The target is a tail assembly chaperone E/41/14-like protein from Pseudomonadota.

Target sequence: MTTPTSKTIMLDTPIKRGQQTINEVTVRKPNAGELRGLSLSSLLTLDVNELGKLLPRITTPILHEPDIQQLDPADLVELGTGAISFFVKKDKQEALSPTA

Starting nanobody, numbered sequentially along the chain: QVQLVESGGGSVQAGGSLRLSCAASGVTGRLVSMGWFRQAPGKQREFVAAILIRIDGTYYADSVKGRFTITRDNAKNTMYLQMDSLKPEDTAVYYCNAVSYSSSSRVQKYWGQGTQVTVSS

Structure prediction before any mutation:
Amino acid sequence: MTTPTSKTIMLDTPIKRGQQTINEVTVRKPNAGELRGLSLSSLLTLDVNELGKLLPRITTPILHEPDIQQLDPADLVELGTGAISFFVKKDKQEALSPTA
Amino acid sequence: QVQLVESGGGSVQAGGSLRLSCAASGVTGRLVSMGWFRQAPGKQREFVAAILIRIDGTYYADSVKGRFTITRDNAKNTMYLQMDSLKPEDTAVYYCNAVSYSSSSRVQKYWGQGTQVTVSS
């Protein structure tokens, strides 16, 4: 049994880019190099500017920074939370620290 | 409108413990995350810990991992930071942070006024 390395998110408000309409976006797990230079604290607070640096590196189709700035708030939250979920550990009250 | 009220700061000796609380009130919409930042004299504000409410996920700065624990009481919109094995380097003003959104408004960030934590050697 393996942990998923990507998530596909259906947009509530499709992105229109020229003649292209984007209805869904796949977000993959970032590698360490793709996180370099980014503020993890800003990502964890769903900062739109910092997400605008990360999401273009890990989305299919590629979301460019202008697309991210114009996202419906619910879609921004879903995309941002989806990306962050790959490197945030779930911590429960009675859970022991799991080994990798 | 949204108000974050921190409590629980104070002075302790190295090796001691403190528990910070952050109560959120006036929340219109949906909390997405809550977290703690800190700022020591002469330094930039730095991240300490956060909880992503939708996925009940936590993340800690390397400098506090294993010593600090963030938890949340969903019923009261209150977040806690249990700080164990405190070091003089943990001395700082600790700020609560919250992020929310609604279908009618963009993602908004809120900050508390801060609470002082002082750790003596």
């Amino acid at each position: 049994m393996t942990t998923p390395t990507s998530k596909t998110i259906m947009l509530d408000t499709p992105i229109k880019r020229g003649q292209q309409t984007i209805n869904e976006v796949t977000v993959r797990k970032p590698n360490a190099g793709e996180l370099r230079g980014l503020s993890l604290s800003s990502l964890l607070t769903l900062d739109v500017n910092e997400l605008g640096k990360l999401l273009p590196r890990i989305t299919t189709p590629i979301l460019h920074e202008p697309d991210i700035q114009q996202l419906d708030p619910a879609d921004l939250v879903e995309l941002g939370t989806g990306a962050i979920s790959f490197f945030v550990k779930k911590d429960k009250q009675e859970a022991l620290s799991p080994t990798a | 409108q949204v108000q974050l009220v921190e409590s629980g700061g104070g002075s302790v000796q190295a090796g001691g413990s403190l528990r910070l609380s952050c109560a959120a009130s006036g929340v219109t919409g949906r909390l997405v995350s809550m977290g703690w930042f800190r700022q020591a004299p002469g330094k930039q504000r730095e991240f300490v810990a956060a909880i992503l409410i939708r996925i009940d996920g936590t993340y800690y700065a390397d400098s506090v991992k294993g010593r600090f624990t963030i938890t949340r009481d969903n019923a009261k919109n209150t977040m806690y930071l249990q700080m164990d094995s405190l070091k003089p380097e943990d001395t700082a003003v600790y700020y609560c942070n919250a992020v929310s959104y609604s279908s009618s408004s963009r993602v908004q960030k809120y900050w508390g006024q801060g609470t002082q934590v002082t750790v003596s050697s």

All structures and effects here come from computation, and none has been measured in an experiment.

## T58M+Y59M

What do two methionines, T58M+Y59M, do in the nanobody's CDR2?

Prediction: binding is reduced. Originally, T58 shares a backbone hydrogen bond with target K89 and rests against target D91, while Y59 lies on target L44 and V88. The variant has no reliable pose, and either swap could be responsible.

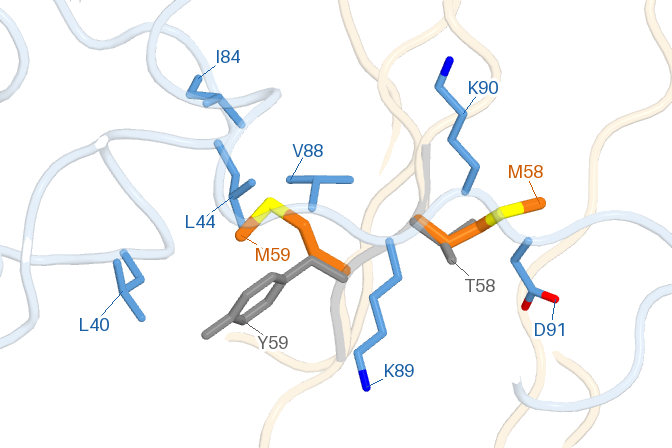
T58M+Y59M on the earlier pose near target L44, V88, K89 and D91, with old side chains gray, new ones orange and target residues blue. These views use one predicted model apiece and draw its polar contacts as dashes; the discussion ignores those that don't recur across predictions.

## I55D+N97T

How does I55D+N97T, spanning CDR2 and CDR3, fare?

Prediction: the pair reduces binding. Beforehand, I55 leans on target S85 and N97 only grazes target T45. With the variant's placement uncertain, neither swap can be singled out.

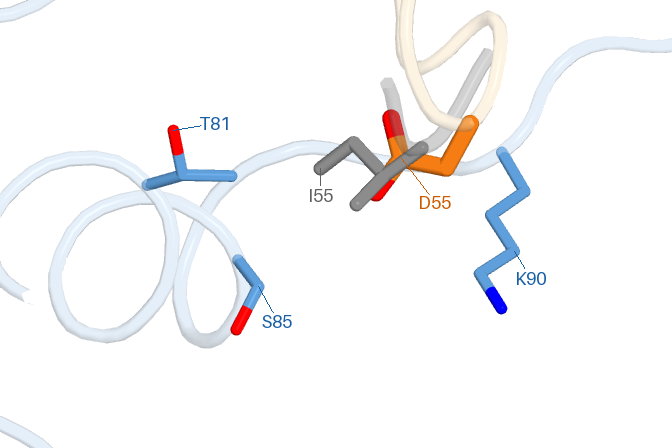
I55D on the earlier pose, beside target T81, S85 and K90.

## R54N

What follows from R54N in CDR2?

Prediction: binding is improved. The arginine's salt bridge with target E78 gives way to a hydrogen bond and close contact between N54 and target T81. Nanobody I55 also reaches that threonine, and nanobody K109 gains a hydrogen bond to target T45. The shorter, neutral side chain probably allows a closer fit. R54N is carried forward.

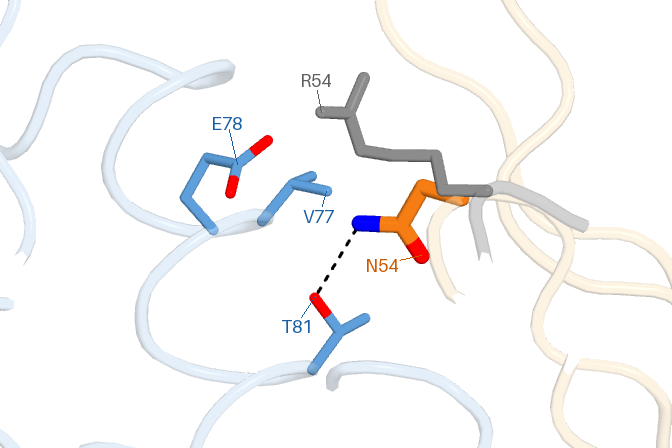
R54N near target E78 and T81, with the old binder laid onto the new pose.

## R106G

What happens with R106G in CDR3?

Prediction: binding is reduced relative to the best design so far. R106 hydrogen-bonds to the backbone of target Q69, whereas glycine merely brushes target P73. The nanobody shifts and picks up contacts through CDR2, which apparently do not make up for the arginine's long reach.

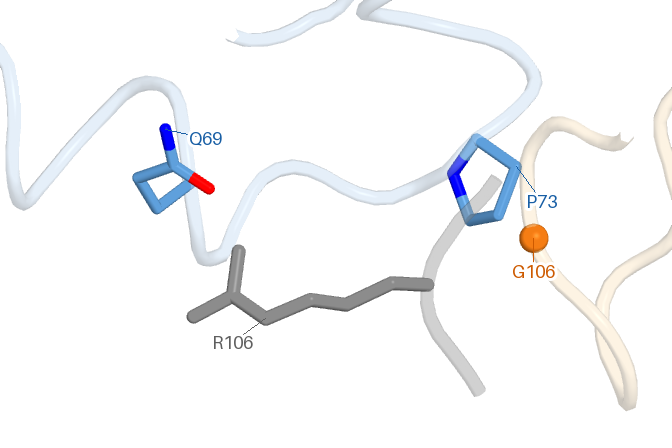
R106G beside target Q69 and P73.

## Y59E+R106A

And Y59E+R106A, in CDR2 and CDR3?

Prediction: this reduces binding. In a shifted pose, E59 touches target L40 and L44, giving up the tyrosine's contacts with target I84 and V88. A106, like glycine, loses the bond to target Q69. Both losses may matter, despite a new backbone bond between nanobody D56 and target D91.

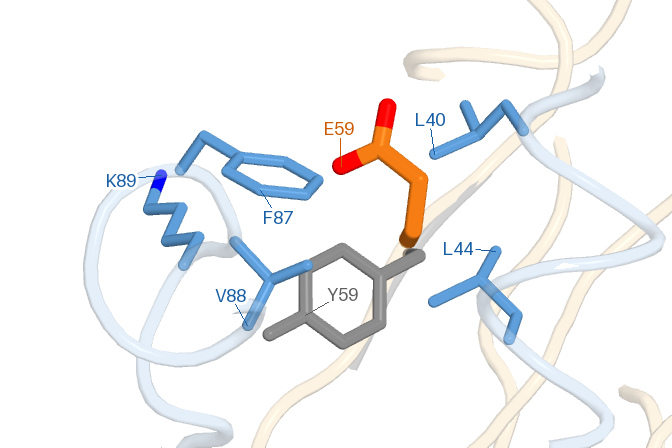
Y59E near target L40, L44 and V88, with the old binder laid onto the new pose.

## Y101I

How does Y101I in CDR3 compare?

Prediction: binding is reduced. Isoleucine meets the same target residues as tyrosine, P73, A74 and V77, so the contacts alone do not explain it. A flat ring may cover this nonpolar patch better than a branched side chain.

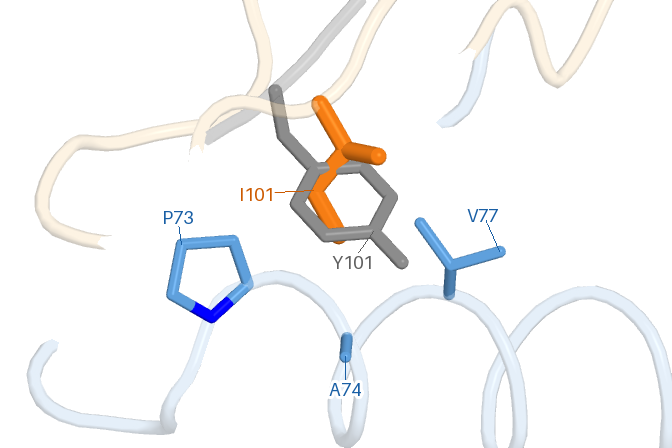
Y101I against target P73, A74 and V77.

## S33D

What does S33D do in CDR1?

Prediction: binding is greatly reduced. S33 makes only glancing contact with target L44, yet the variant cannot be placed reliably. Aspartate may be too costly to shield from water beside a leucine.

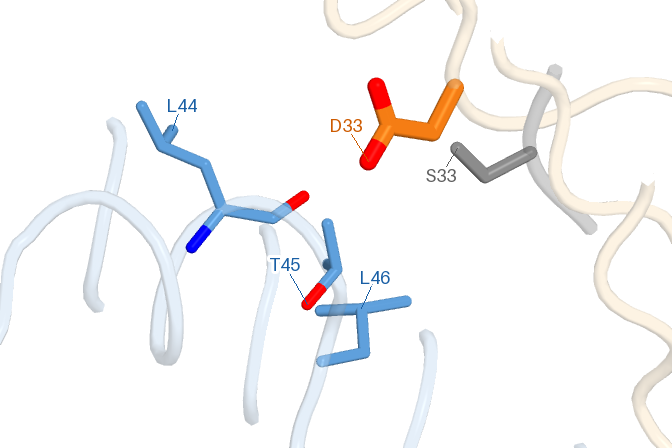
S33D near target L44, T45 and L46.

## N54L+Y101R

What comes of N54L+Y101R, in CDR2 and CDR3?

Prediction: a large reduction in binding. No dependable pose emerges. Leucine cannot make N54's side-chain hydrogen bond to target T81, and arginine brings charge to where Y101 covers target P73, A74 and V77. Either could account for the result.

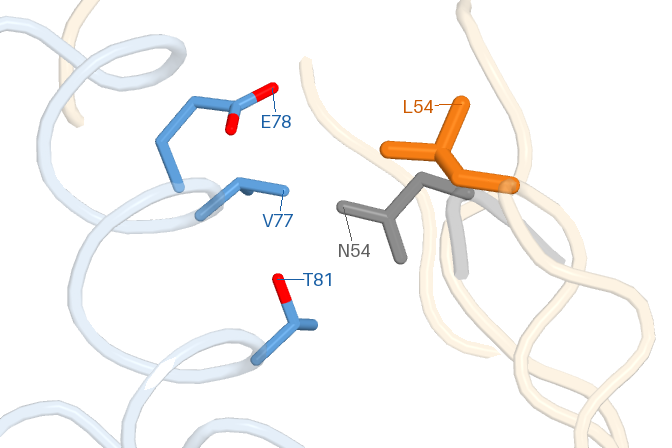
N54L on the earlier pose, near target V77, E78 and T81.

## V32A

What is the effect of V32A in CDR1?

Prediction: binding is essentially unchanged. Valine touches target L46 and V77, while alanine keeps only the latter, suggesting that this contact with the leucine adds little. V32 stays.

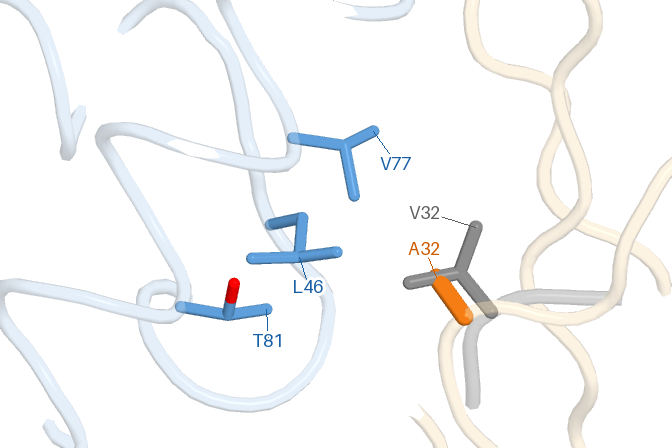
V32A beside target L46 and V77.

## L52Y+V99Q

How does L52Y+V99Q, in CDR2 and CDR3, turn out?

Prediction: the pair improves binding, and the pose shifts. Where L52 touches target I84, Y52 spans target L44, I84 and V88 and hydrogen-bonds to the L44 backbone. Q99 keeps the valine's contact with target T45 but loses target L46. Tyrosine's broad ring and polar tip offer a plausible explanation, though the swaps are not tested separately. Both are kept.

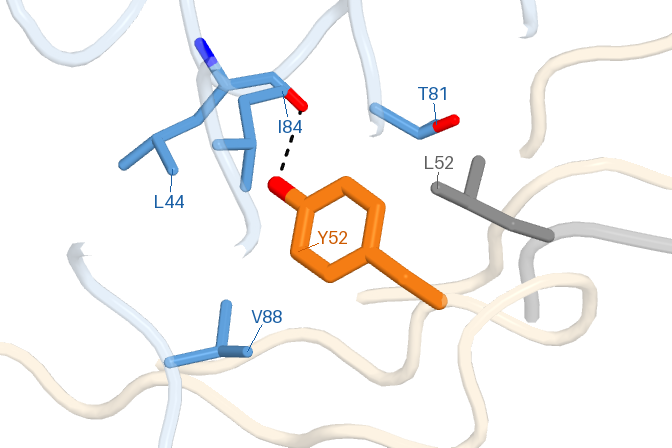
L52Y among target L44, I84 and V88.

## I51L+K109R

What about I51L+K109R, in CDR2 and CDR3?

Prediction: binding is sharply reduced. I51 has no consistent target partner, but K109 hydrogen-bonds to target T45 and forms a salt bridge with target D47. Arginine keeps the charge with a different shape, which may fit poorly. The variant's pose is unresolved, however, and I51L could also contribute.

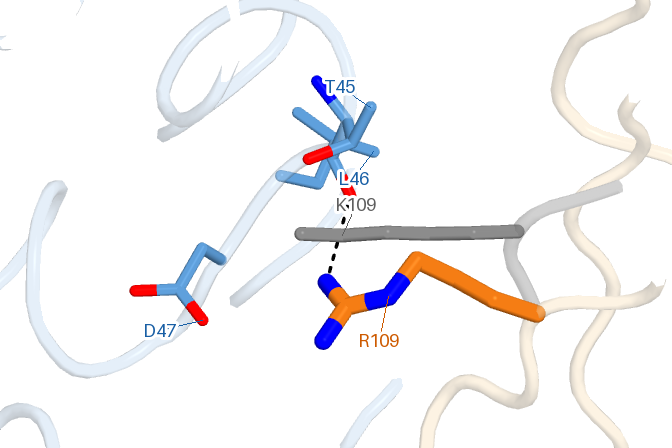
K109R near target T45, L46 and D47.

## Y59L

Where does Y59L in CDR2 lead?

Prediction: binding is improved. Leucine retains the tyrosine's contacts with target L44, F87 and V88, dropping target L40. A compact, fully nonpolar side chain probably suits this hydrophobic cluster better. Y59L joins the best design so far.

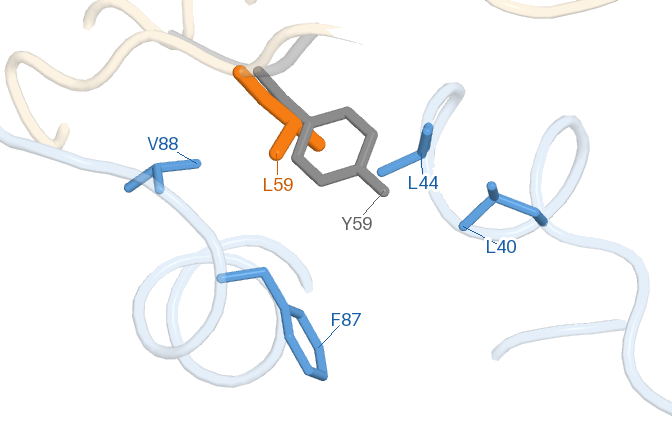
Y59L among target L40, L44, F87 and V88.

## G57K+Q99A

How does G57K+Q99A, in CDR2 and CDR3, perform?

Prediction: it reduces binding. G57 skims target V88 and K89, but lysine finds no steady partner. A99 only brushes target T45, which Q99 rests against. The pose shifts, breaking the hydrogen bonds from nanobody T58 to target K89 and from nanobody K109 to target T45. Either swap may cause the movement.

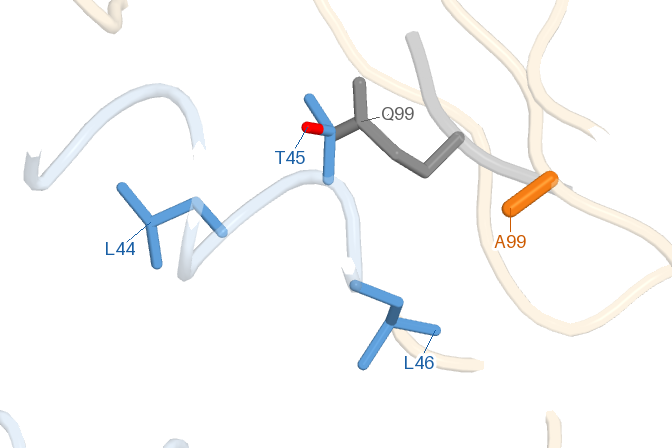
Q99A near target L44, T45 and L46.

## Y101K

What does Y101K do in CDR3?

Prediction: binding is greatly reduced. Tyrosine covers target P73, A74 and V77, while the lysine variant has no trustworthy pose. Together with the isoleucine and arginine variants, this suggests that the patch prefers a broad, uncharged ring.

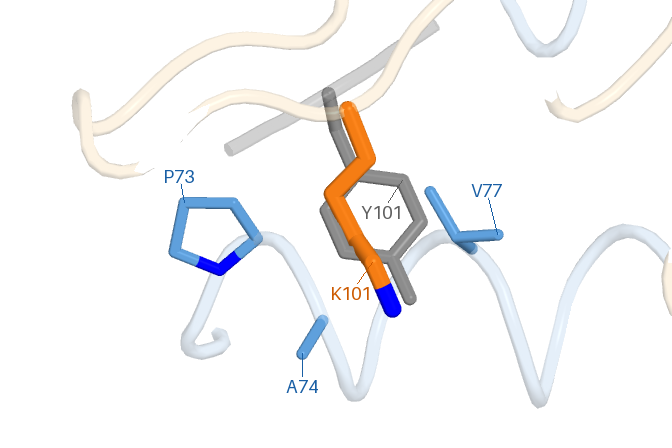
Y101K beside target P73, A74 and V77.

## I51N+D56Q

What changes with I51N+D56Q in CDR2?

Prediction: binding is improved. N51 hydrogen-bonds to target D91, where isoleucine had no steady contact. Q56 turns the aspartate's light touch into a backbone hydrogen bond with the same residue, and nanobody T58 bonds to it too. Adding a donor and removing a negative charge could both help beside this acidic side chain. The two swaps are carried forward together.

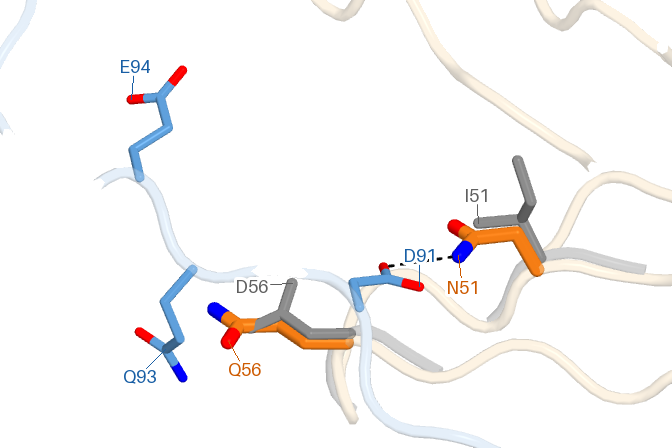
I51N+D56Q near target D91, Q93 and E94.

## L59E

How does L59E in CDR2 fare?

Prediction: a steep reduction in binding. L59 nestles against target L44 and F87, and with glutamate the model finds no convincing placement. Burying a charge among these hydrophobic residues is probably costly, consistent with the earlier Y59E pair.

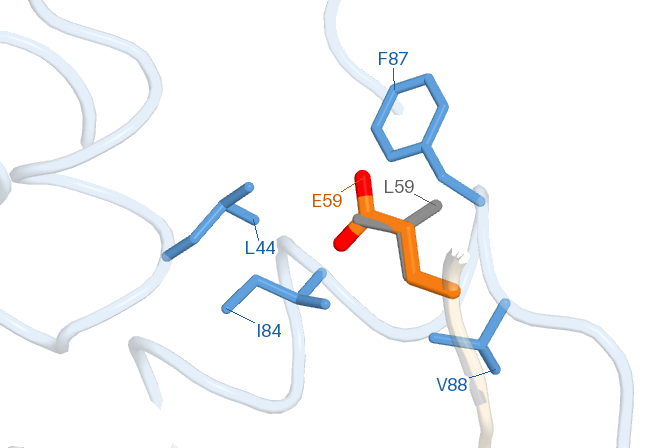
L59E on the earlier pose, near target L44, F87 and V88.

## G57R+S102Y

What results from G57R+S102Y, in CDR2 and CDR3?

Prediction: binding is strongly reduced. Glycine only skirts the target, whereas R57 hydrogen-bonds to the backbone of target S85 and touches target V88. Y102, like serine, just grazes target P73. The pose shifts, and nanobody Q56 and T58 lose their backbone bonds to target D91 and K89. As with G57K, a long side chain may disrupt this pairing, though neither swap at 57 is tested alone.

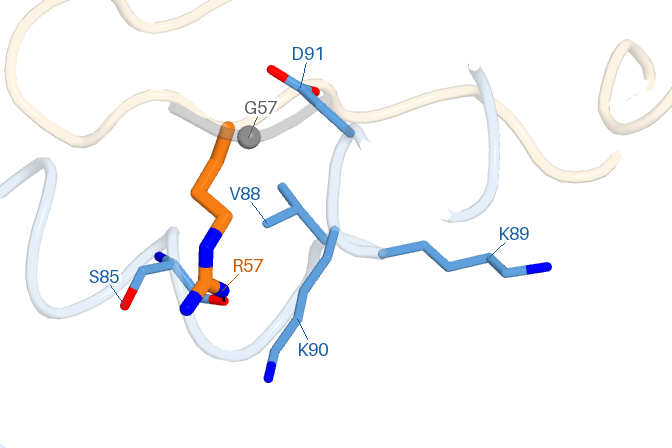
G57R near target S85, V88, K89 and D91.

## V32I+V107I

What do two isoleucines, V32I+V107I, do in CDR1 and CDR3?

Prediction: they reduce binding. I32 keeps the valine's partners, target L46 and V77. I107 sits against target L46, L76 and V77, which V107 only brushes. These closer contacts do not explain the result, although crowding is possible.

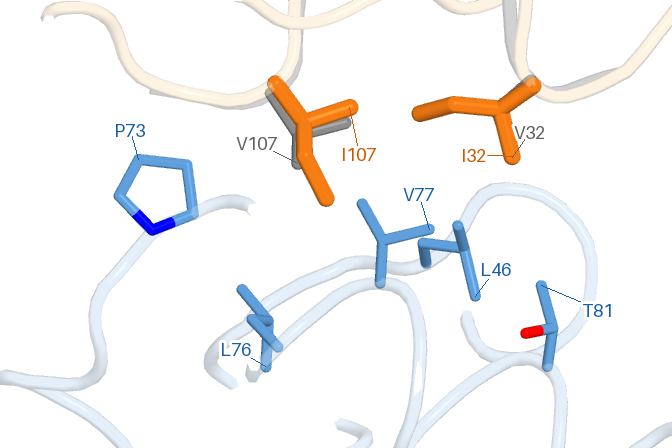
V32I+V107I around target L46, L76 and V77.

## Y101W

How does Y101W in CDR3 compare?

Prediction: binding is about the same. Tryptophan covers target P73, A74 and V77 just as tyrosine does, supporting the idea that an aromatic face is what matters. Y101 stays.

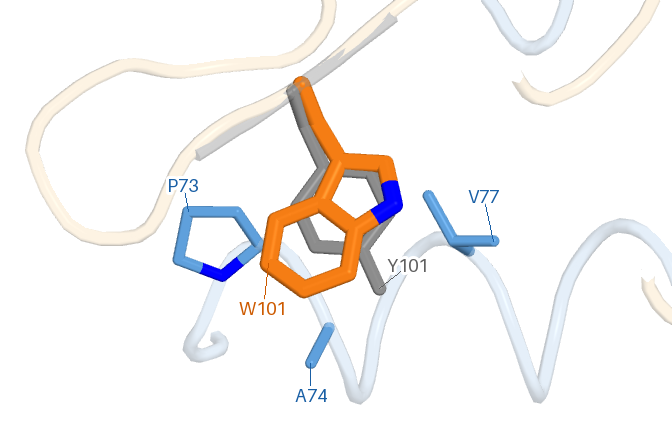
Y101W against target P73, A74 and V77.

## What this target wants

The best design overall carries I51N+L52Y+R54N+D56Q+Y59L+V99Q. Its modelled interface is confident, and its predicted binding is greatly improved over the start.

Final sequence: QVQLVESGGGSVQAGGSLRLSCAASGVTGRLVSMGWFRQAPGKQREFVAANYINIQGTLYADSVKGRFTITRDNAKNTMYLQMDSLKPEDTAVYYCNAQSYSSSSRVQKYWGQGTQVTVSS

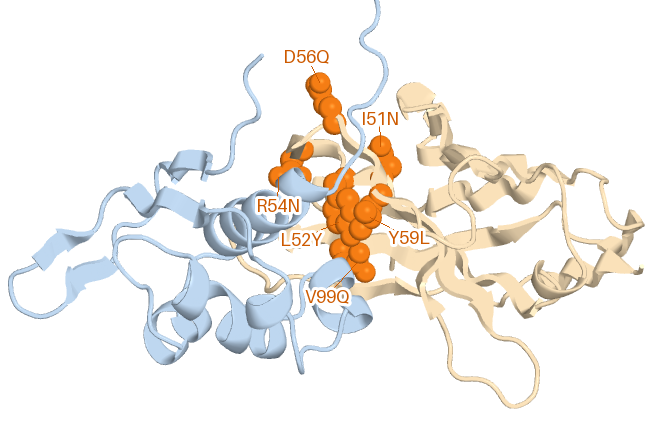
The final complex, with the target pale blue, the binder pale orange and side chains that differ from the start as orange spheres.

The predictions favor nonpolar cover for two target patches: leucine at nanobody position 59 against target L44 and F87, and an aromatic ring at nanobody position 101 over target P73, A74 and V77. Nanobody Y52, introduced alongside Q99, adds contact with target I84 and a bond to the target L44 backbone. Framework residues F37 and F47, never varied, cover target S41, L44 and T45.

Around these patches, the predictions favor well-placed polar groups. Nanobody N54 bonds to target T81, and nanobody N51, Q56 and T58 engage target D91, with T58 also pairing with the target K89 backbone. Nanobody K109 meets target T45 and D47, and nanobody R106 fares better than glycine.

They disfavor aspartate at nanobody position 33, glutamate at 59 and lysine at 101, all charges beside nonpolar target surface. Less certainly, they favor keeping glycine at 57 and avoiding extra bulk at 32 and 107 together.